Biochemist: This site on acyl carrier protein from Paenibacillus mixes greasy helical side chains with acidic and basic ones. How does a nanobody cover the first kind without leaving the charges stranded, away from water or a partner?

The target is: MTEEQVKEKLRAIISEAIEIDEFDDNDEFIRDLGVDSMMTIEIVSRIEKAFKVTIPENSLSEFRDLQHTSRAMSIILKQHELVK

The starting nanobody is: DVQLVESGGGLVQAGGSLRVSCAASGRTDSTDAFGWFRQAPGKEREFVAAIKVSNGSTYYADSVKGRFTISRDSAKNTVYLQMNSLKPEDTAVYYCAALRLTYDDDGGPFVIKMYWGQGTQVTVSS

Co-folded model of the target and the binder:
Amino acid sequence: MTEEQVKEKLRAIISEAIEIDEFDDNDEFIRDLGVDSMMTIEIVSRIEKAFKVTIPENSLSEFRDLQHTSRAMSIILKQHELVK
Amino acid sequence: DVQLVESGGGLVQAGGSLRVSCAASGRTDSTDAFGWFRQAPGKEREFVAAIKVSNGSTYYADSVKGRFTISRDSAKNTVYLQMNSLKPEDTAVYYCAALRLTYDDDGGPFVIKMYWGQGTQVTVSS
């Protein structure tokens, strides 16, 4: 998947979980979009299921907005493909 | 930093009940939520249940709703998962998780920090 395809898949998941139809790629999930702890757990769970990966703990620090999350997920997916 | 230690796993017959526990230590006063996840052999880790520290609100995966109950004893810093009406499909390693949502101490970027326990095995026999 390209980074842009990853971003749009993530947008759909996050939009549904936080019940906001449209938001900027640079809107911060907590500060700008009001994401709380329960939404975060749901988002992480849905991402892991949709992409069929386990998100490393150290990658979650990058999950601050859609742009950074898309970059981090692209790296996770590439690493997952290289490790069998 | 939060350390999590699960206990209470074991073998139980289908239709039975089991309670697993998660003892939390360290910086537990800054934790926003606790949760349980599980991973069956050959499957992705999946969400089971969560409890919000500030108000006790709970959330459950559809597959366990009505059968499992998450609770927290704040005095003991312990989170419980009561599992009733157990099915063979509930067989998995159950992981406790702690979630902290905040900016870094020095005004750095927003971070999601999740801490995981070692897991406890639950086996449901038919």

Structural biologist: The structures and outcomes I describe are computed, so real binding may differ. Numbering runs sequentially along each chain, not by an antibody scheme. Each variant builds on the baseline, the best design so far.

Biochemist: Does Pro109→Gln/Tyr115→Trp, in the binder's CDR3, weaken binding?

Structural biologist: Yes, it is predicted to, so the baseline stays. Pro109 only grazes target Arg64, and Tyr115 target Glu57, yet the variant cannot be placed reliably. Such marginal contacts don't explain the loss.

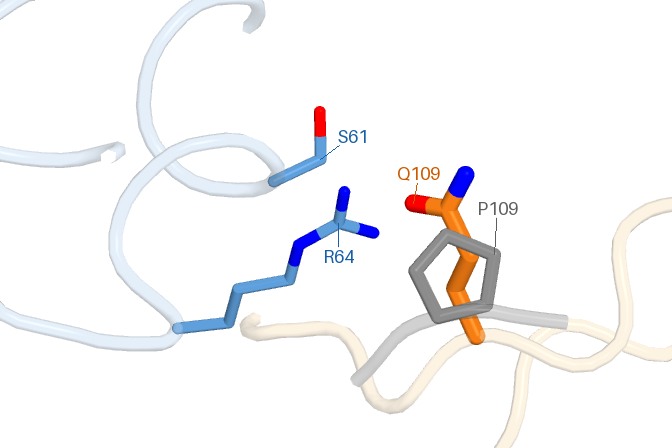
Pro109→Gln, with the old side chain in gray, the new one in orange, and target Ser61 and Arg64 in blue. In every panel, a dashed line is a polar contact in that particular model; the description keeps to bonds found in a majority of the models.

Biochemist: True or false: Tyr103→Trp, also in CDR3, makes a weaker binder.

Structural biologist: True, by prediction, and it is dropped. Tyr103 hydrogen-bonds to target Glu28 and Arg31 and rests against that arginine. With tryptophan, no dependable binding geometry emerges, perhaps because the larger ring lacks tyrosine's hydroxyl.

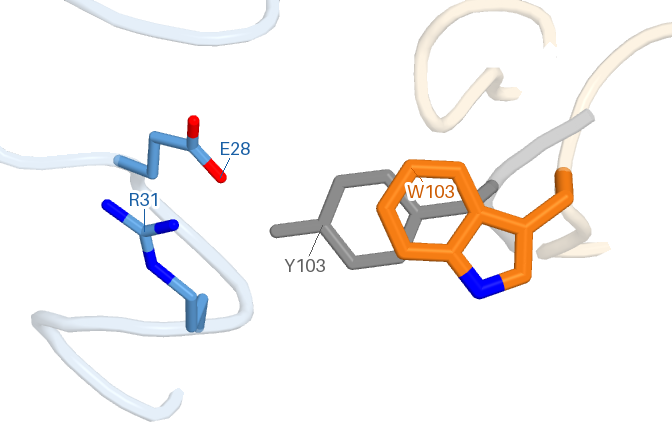
Tyr103→Trp, with target Glu28 and Arg31.

Biochemist: Would the CDR3 variant Phe110→Pro bind more weakly than the baseline, or more strongly?

Structural biologist: More strongly, the prediction says, and it becomes the baseline. Phe110 lies against target Ile30 and Arg64; proline meets Ile30 and Arg31 instead, and the binder shifts. Binder Pro109 and Val111 reach target Glu28 and Arg64 respectively, and binder Asp32 hydrogen-bonds to target Ser37. Binder Lys52 loses its salt bridge to target Asp36, and binder Leu101 leaves target Asp36 and Ser37. Proline's restricted backbone may favor a better-fitting loop shape.

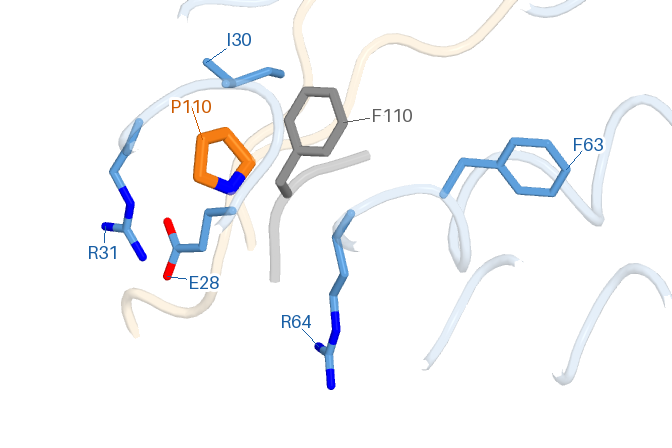
Phe110→Pro, with target Glu28, Ile30, Arg31, Phe63 and Arg64.

Biochemist: Is Ala50→Asn/Pro109→His tolerated without loss of affinity?

Structural biologist: No, predicted affinity falls, and the pair is set aside. In CDR2, Asn50 keeps alanine's contact with target Met38 and adds Ile41. His109 keeps proline's contacts with target Glu28 and Arg64, now hydrogen-bonding to the glutamate. Binder Asp104 and Asp106 gain salt bridges to that arginine, but binder Leu99, Ile112 and Lys113 lose packing, which may outweigh the polar gains.

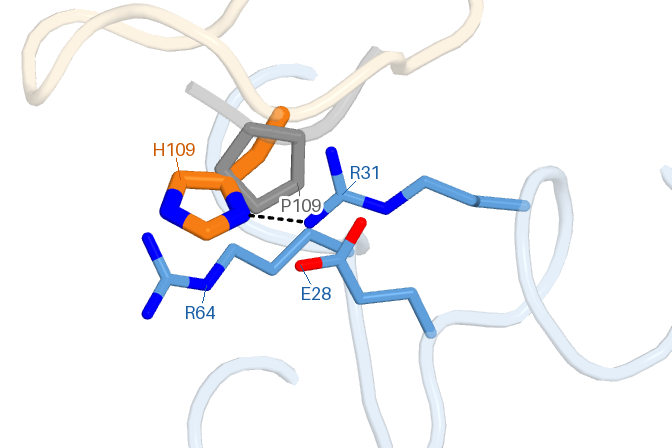
Pro109→His, with target Glu28, Arg31 and Arg64.

Biochemist: In which direction does Ala50→Asn alone push binding?

Structural biologist: Sharply downward in the prediction, so alanine stays. Its methyl sits against target Met38, whereas the variant has no convincing placement. A polar amide probably suits this greasy spot poorly, and His109 apparently softens the damage in the paired variant.

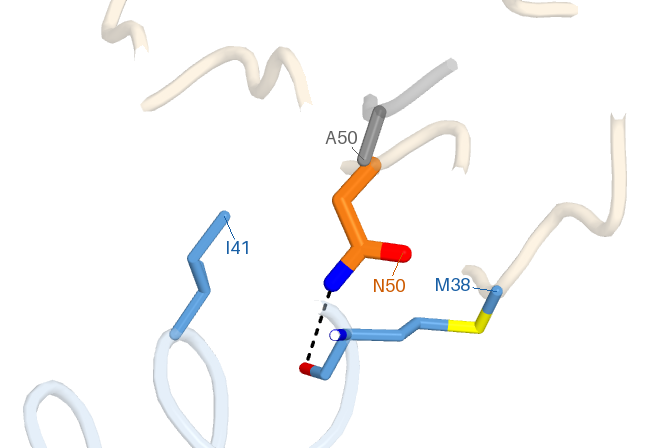
Ala50→Asn, with target Met38 and Ile41.

Biochemist: What would you expect Asp32→Leu/Ala50→Val/Tyr59→Met/Leu101→Pro to do to binding, if anything?

Structural biologist: I expect it to weaken binding greatly, so the baseline holds. Beforehand, Asp32 in CDR1 hydrogen-bonds to target Ser37, Ala50 and Tyr59 in CDR2 cover target Met38, and Leu101 in CDR3 skims target Ile30. Afterward the complex is too uncertain to read, and no single swap can be blamed.

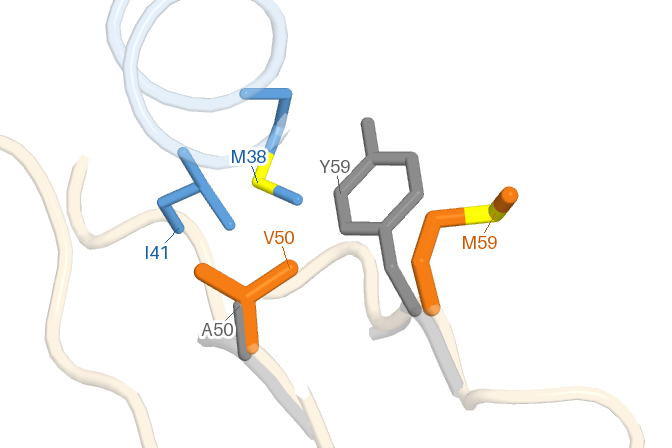
Tyr59→Met/Ala50→Val, with the variant laid onto the earlier design's pose beside target Met38 and Ile41.

Biochemist: Does Pro109→Leu weaken binding?

Structural biologist: Yes, modelled binding weakens, so proline remains. Leucine still meets target Glu28 but trades Arg64 for Arg31. Binder Val111 also loses target Arg64, and binder Lys113 loses target Ser61, suggesting that the loop sits less snugly.

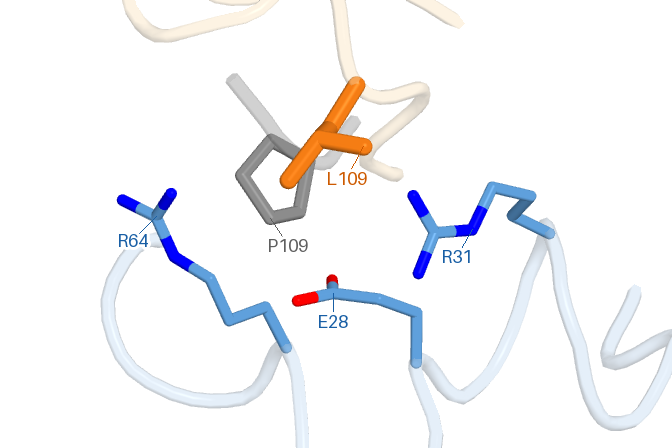
Pro109→Leu, with target Glu28, Arg31 and Arg64.

Biochemist: True or false: Leu99→Val/Ile112→Ala, in CDR3, makes a weaker binder.

Structural biologist: False; it is predicted to be stronger, and both swaps carry forward. Val99 retains leucine's contacts with target Ser37, Thr40 and Ile41, while Ala112 keeps target Thr40 and gives up Ile30 and Asp36. Binder Lys52 regains its salt bridge to that aspartate and binder Phe37 reaches target Ser45, although binder Asp32 loses its hydrogen bond. Trimming may let the surfaces settle together, but neither swap is isolated.

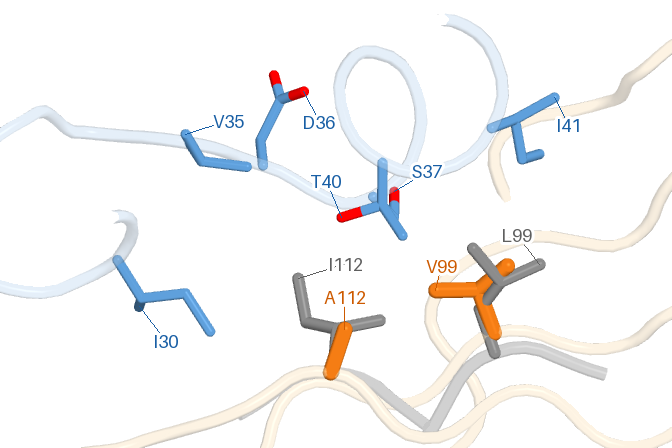
Leu99→Val/Ile112→Ala, with target Ile30, Val35, Asp36, Ser37, Thr40 and Ile41.

Biochemist: Would Ala33→Leu/Lys52→Leu/Tyr103→Leu/Tyr115→His bind more weakly or more strongly?

Structural biologist: Probably neither; the predictions are roughly equal, and the baseline stands. Leu33 presses on target Ser37, Met38 and Ile41, which alanine hardly reaches, and His115 gains a hydrogen bond to target Glu57. However, Leu52 forfeits the salt bridge, and Leu103 loses tyrosine's contact with target Ile30. Gains and losses may cancel.

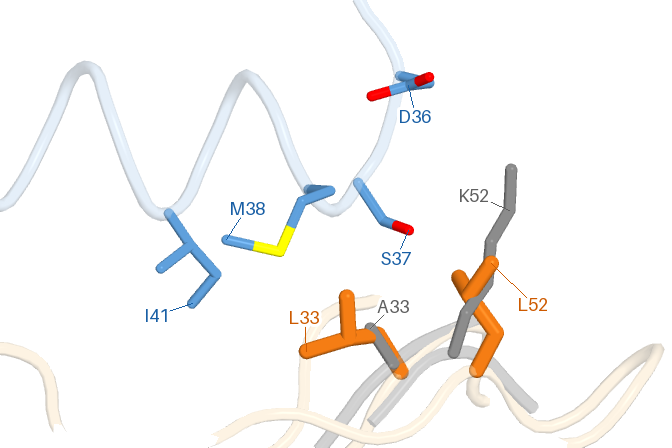
Ala33→Leu/Lys52→Leu, with target Asp36, Ser37, Met38 and Ile41.

Biochemist: Is Val99→Tyr/Ala112→Leu tolerated without loss of affinity?

Structural biologist: No, computed affinity drops steeply, and neither swap is kept. Val99 and Ala112 both touch target Thr40, and enlarging them together leaves no trustworthy arrangement. Crowding against that helix is a plausible cause.

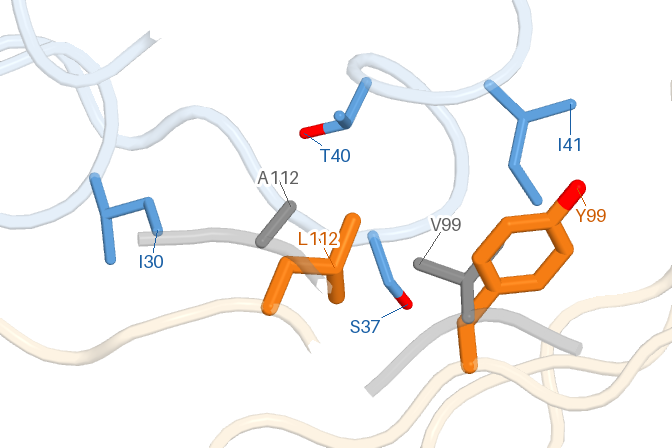
Val99→Tyr/Ala112→Leu, with target Ile30, Ser37, Thr40 and Ile41.

Biochemist: In which direction does Leu101→Tyr/Ala112→Phe push binding?

Structural biologist: Nowhere much in the prediction, so the baseline stays. Phe112 spreads beyond target Thr40 to Ile30, Asp36 and Ser37. Tyr101 keeps target Ile30 but loses Asp36, and binder Tyr103 leaves that isoleucine. Position 112 can therefore take bulk in this setting, without evident benefit.

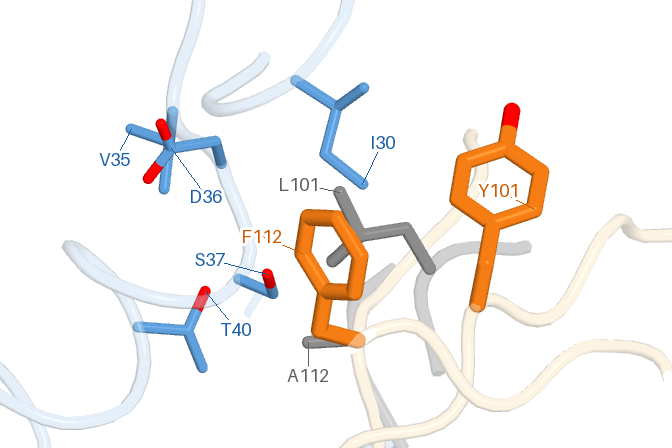
Leu101→Tyr/Ala112→Phe, with target Ile30, Val35, Asp36, Ser37 and Thr40.

Biochemist: What would you expect from Tyr115→Lys?

Structural biologist: Probably no change in predicted binding, and it isn't adopted here. Lysine could pair with target Glu57, but like tyrosine it only brushes it. Nearby opposite charges don't guarantee a salt bridge.

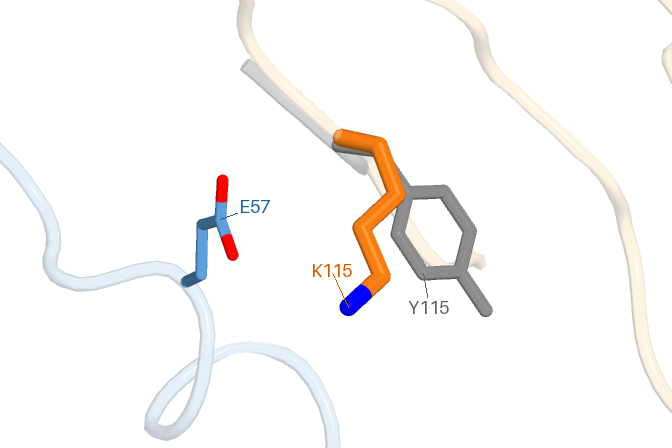
Tyr115→Lys, with target Glu57.

Biochemist: Does Ala50→Phe/Met114→Phe weaken binding?

Structural biologist: Yes, severely, according to the prediction, so both are discarded. Ala50 adjoins target Met38, and Met114 in CDR3 lies across target Thr40, Val44 and Leu60. The variant finds no reliable fit. Rigid rings may be too bulky at either position or both.

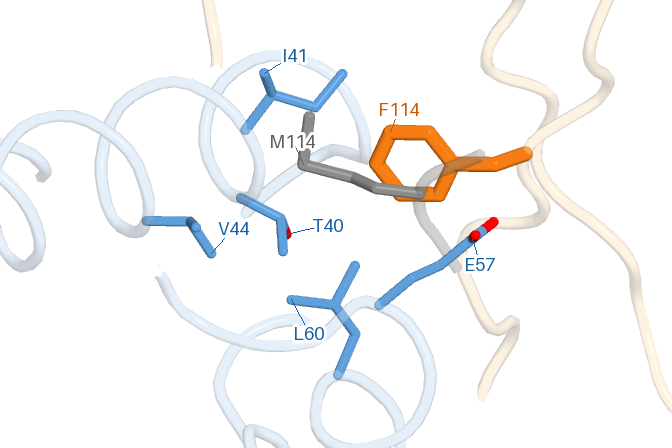
Met114→Phe, with target Thr40, Ile41, Val44, Glu57 and Leu60.

Biochemist: True or false: Asp32→Asn/Lys52→Asp/Pro109→His/Tyr115→Lys makes a weaker binder.

Structural biologist: False; modelled binding strengthens, making this the baseline. His109 adds hydrogen bonds to target Glu28 and Arg64, which proline merely rests against, and Lys115 now forms a salt bridge with target Glu57. Asp52 loses the bridge to target Asp36 but stays against Met38, while Asn32, like aspartate, scarcely reaches target Ser37. The new polar links may drive the gain, though Lys115 alone is neutral and no swap earns sole credit.

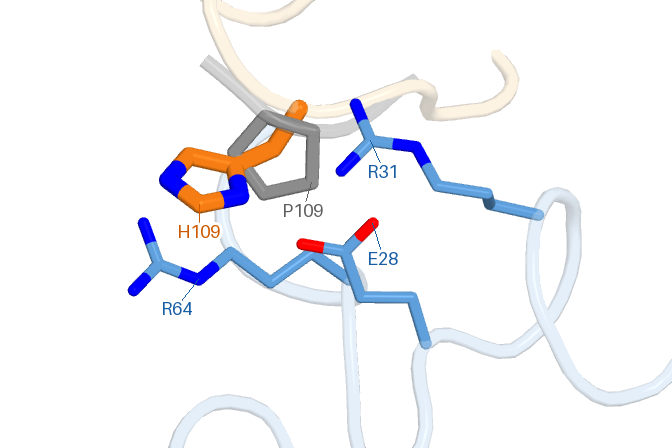
Pro109→His, with target Glu28, Arg31 and Arg64.

Biochemist: Would Gly35→Ala, in the binder's CDR1, bind more weakly or more strongly?

Structural biologist: More strongly, as computed, and it joins the baseline. Glycine hardly reaches target Ile41, whereas alanine's methyl nestles against it. Filling a small hydrophobic gap probably outweighs the lost contact between binder Ala33 and target Ser37.

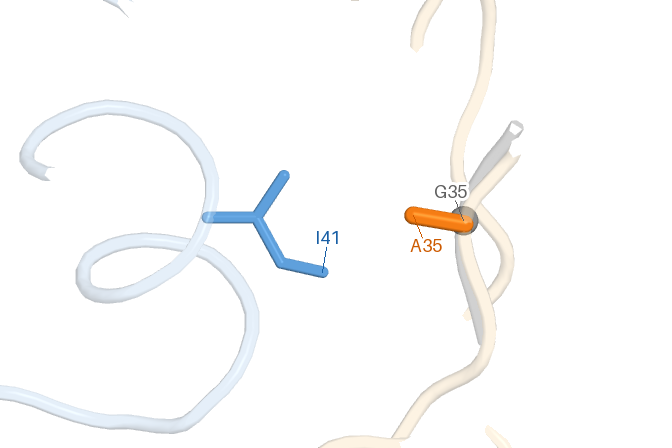
Gly35→Ala, with target Ile41.

Biochemist: Is Ile51→Leu/Asp52→Glu/Leu101→Asp/Lys115→Met tolerated without loss of affinity?

Structural biologist: No, much predicted affinity is lost, and the baseline holds. Met115 cannot keep the salt bridge to target Glu57. Asp101 abandons leucine's contacts with target Asp36 and Ser37 for Ile30, possibly through repulsion between the aspartates. Glu52 still meets target Met38, while Leu51 loses a faint contact with it. Their separate effects are unresolved.

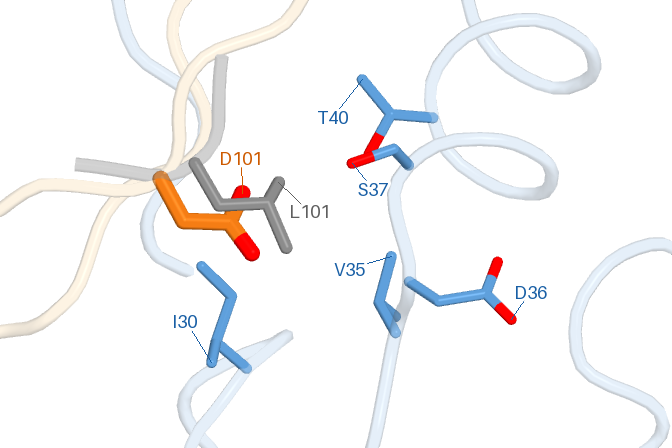
Leu101→Asp, with target Ile30, Val35, Asp36, Ser37 and Thr40.

Biochemist: In which direction does Phe34→Tyr, in CDR1, push binding?

Structural biologist: Predicted binding stays put, and phenylalanine is retained. Either ring only grazes target Ile41, so the added hydroxyl seems to offer the interface nothing.

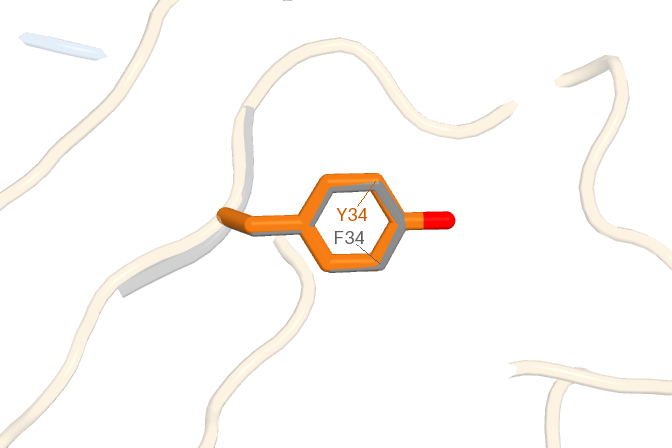
Phe34→Tyr, with no target residue close enough to be drawn.

Biochemist: What would you expect Ile51→Phe/Tyr59→Leu/Gly108→Arg/Lys115→Tyr to do?

Structural biologist: I expect essentially no change, and none carries forward. Binder positions 51 and 59 remain at the fringe of target Met38. Arg108 keeps glycine's hydrogen bond to target Arg31, which uses the backbone. Tyr115 loses the salt bridge to target Glu57, suggesting that it is dispensable here.

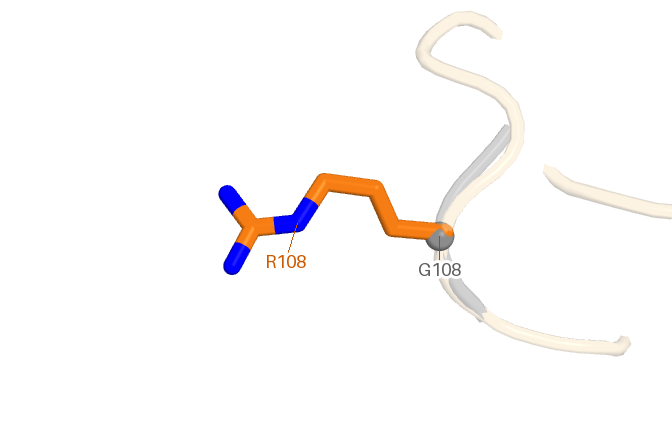
Gly108→Arg, with no target residue close enough to be drawn.

Biochemist: Which design comes out best overall?

Structural biologist: The one carrying Asp32→Asn/Gly35→Ala/Lys52→Asp/Leu99→Val/Pro109→His/Phe110→Pro/Ile112→Ala/Tyr115→Lys. It is predicted to bind far better than the start, with a confidently modelled interface.

Its sequence is: DVQLVESGGGLVQAGGSLRVSCAASGRTDSTNAFAWFRQAPGKEREFVAAIDVSNGSTYYADSVKGRFTISRDSAKNTVYLQMNSLKPEDTAVYYCAAVRLTYDDDGGHPVAKMKWGQGTQVTVSS

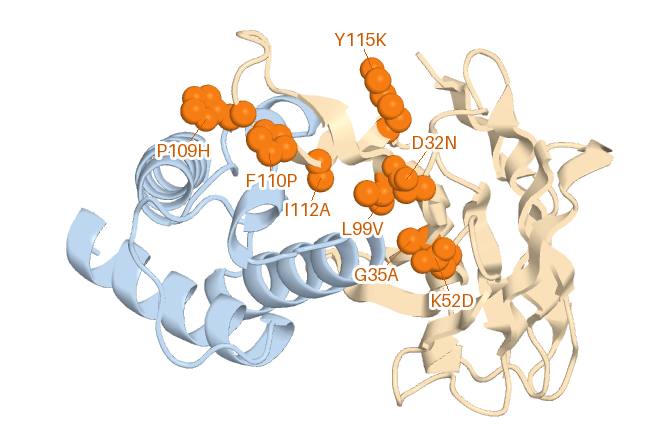
The whole final complex, with the target pale blue, the binder pale orange, and side chains that differ from the start as orange spheres.

Biochemist: So what does this target want from a binder?

Structural biologist: The predictions favor compact nonpolar side chains against the target helix running through Ser37, Met38, Thr40 and Ile41. The binder supplies Ala35, Ala50, Val99 and Ala112, although position 112 can accept a ring. Larger hydrophobic groups complete the cover: framework Phe37 and Phe47 on target Ile41, binder Leu101 on target Asp36 and Ser37, and binder Met114 on target Val44 and Leu60.

Beyond that patch, they favor proline at binder position 110, against target Ile30 and Arg31, and polar partners for the charges. Binder His109 hydrogen-bonds to target Glu28 and Arg64, while binder Arg45, Asp104 and Lys115 pair with target Glu48, Arg64 and Glu57 respectively, though the last pairing looks optional.

In the binder, they disfavor asparagine at 50, tryptophan at 103 and leucine at 109. Bulk at 50, aromatic rings at 99 or 114, and proline or aspartate at 101 also look risky, but that evidence comes from combined swaps.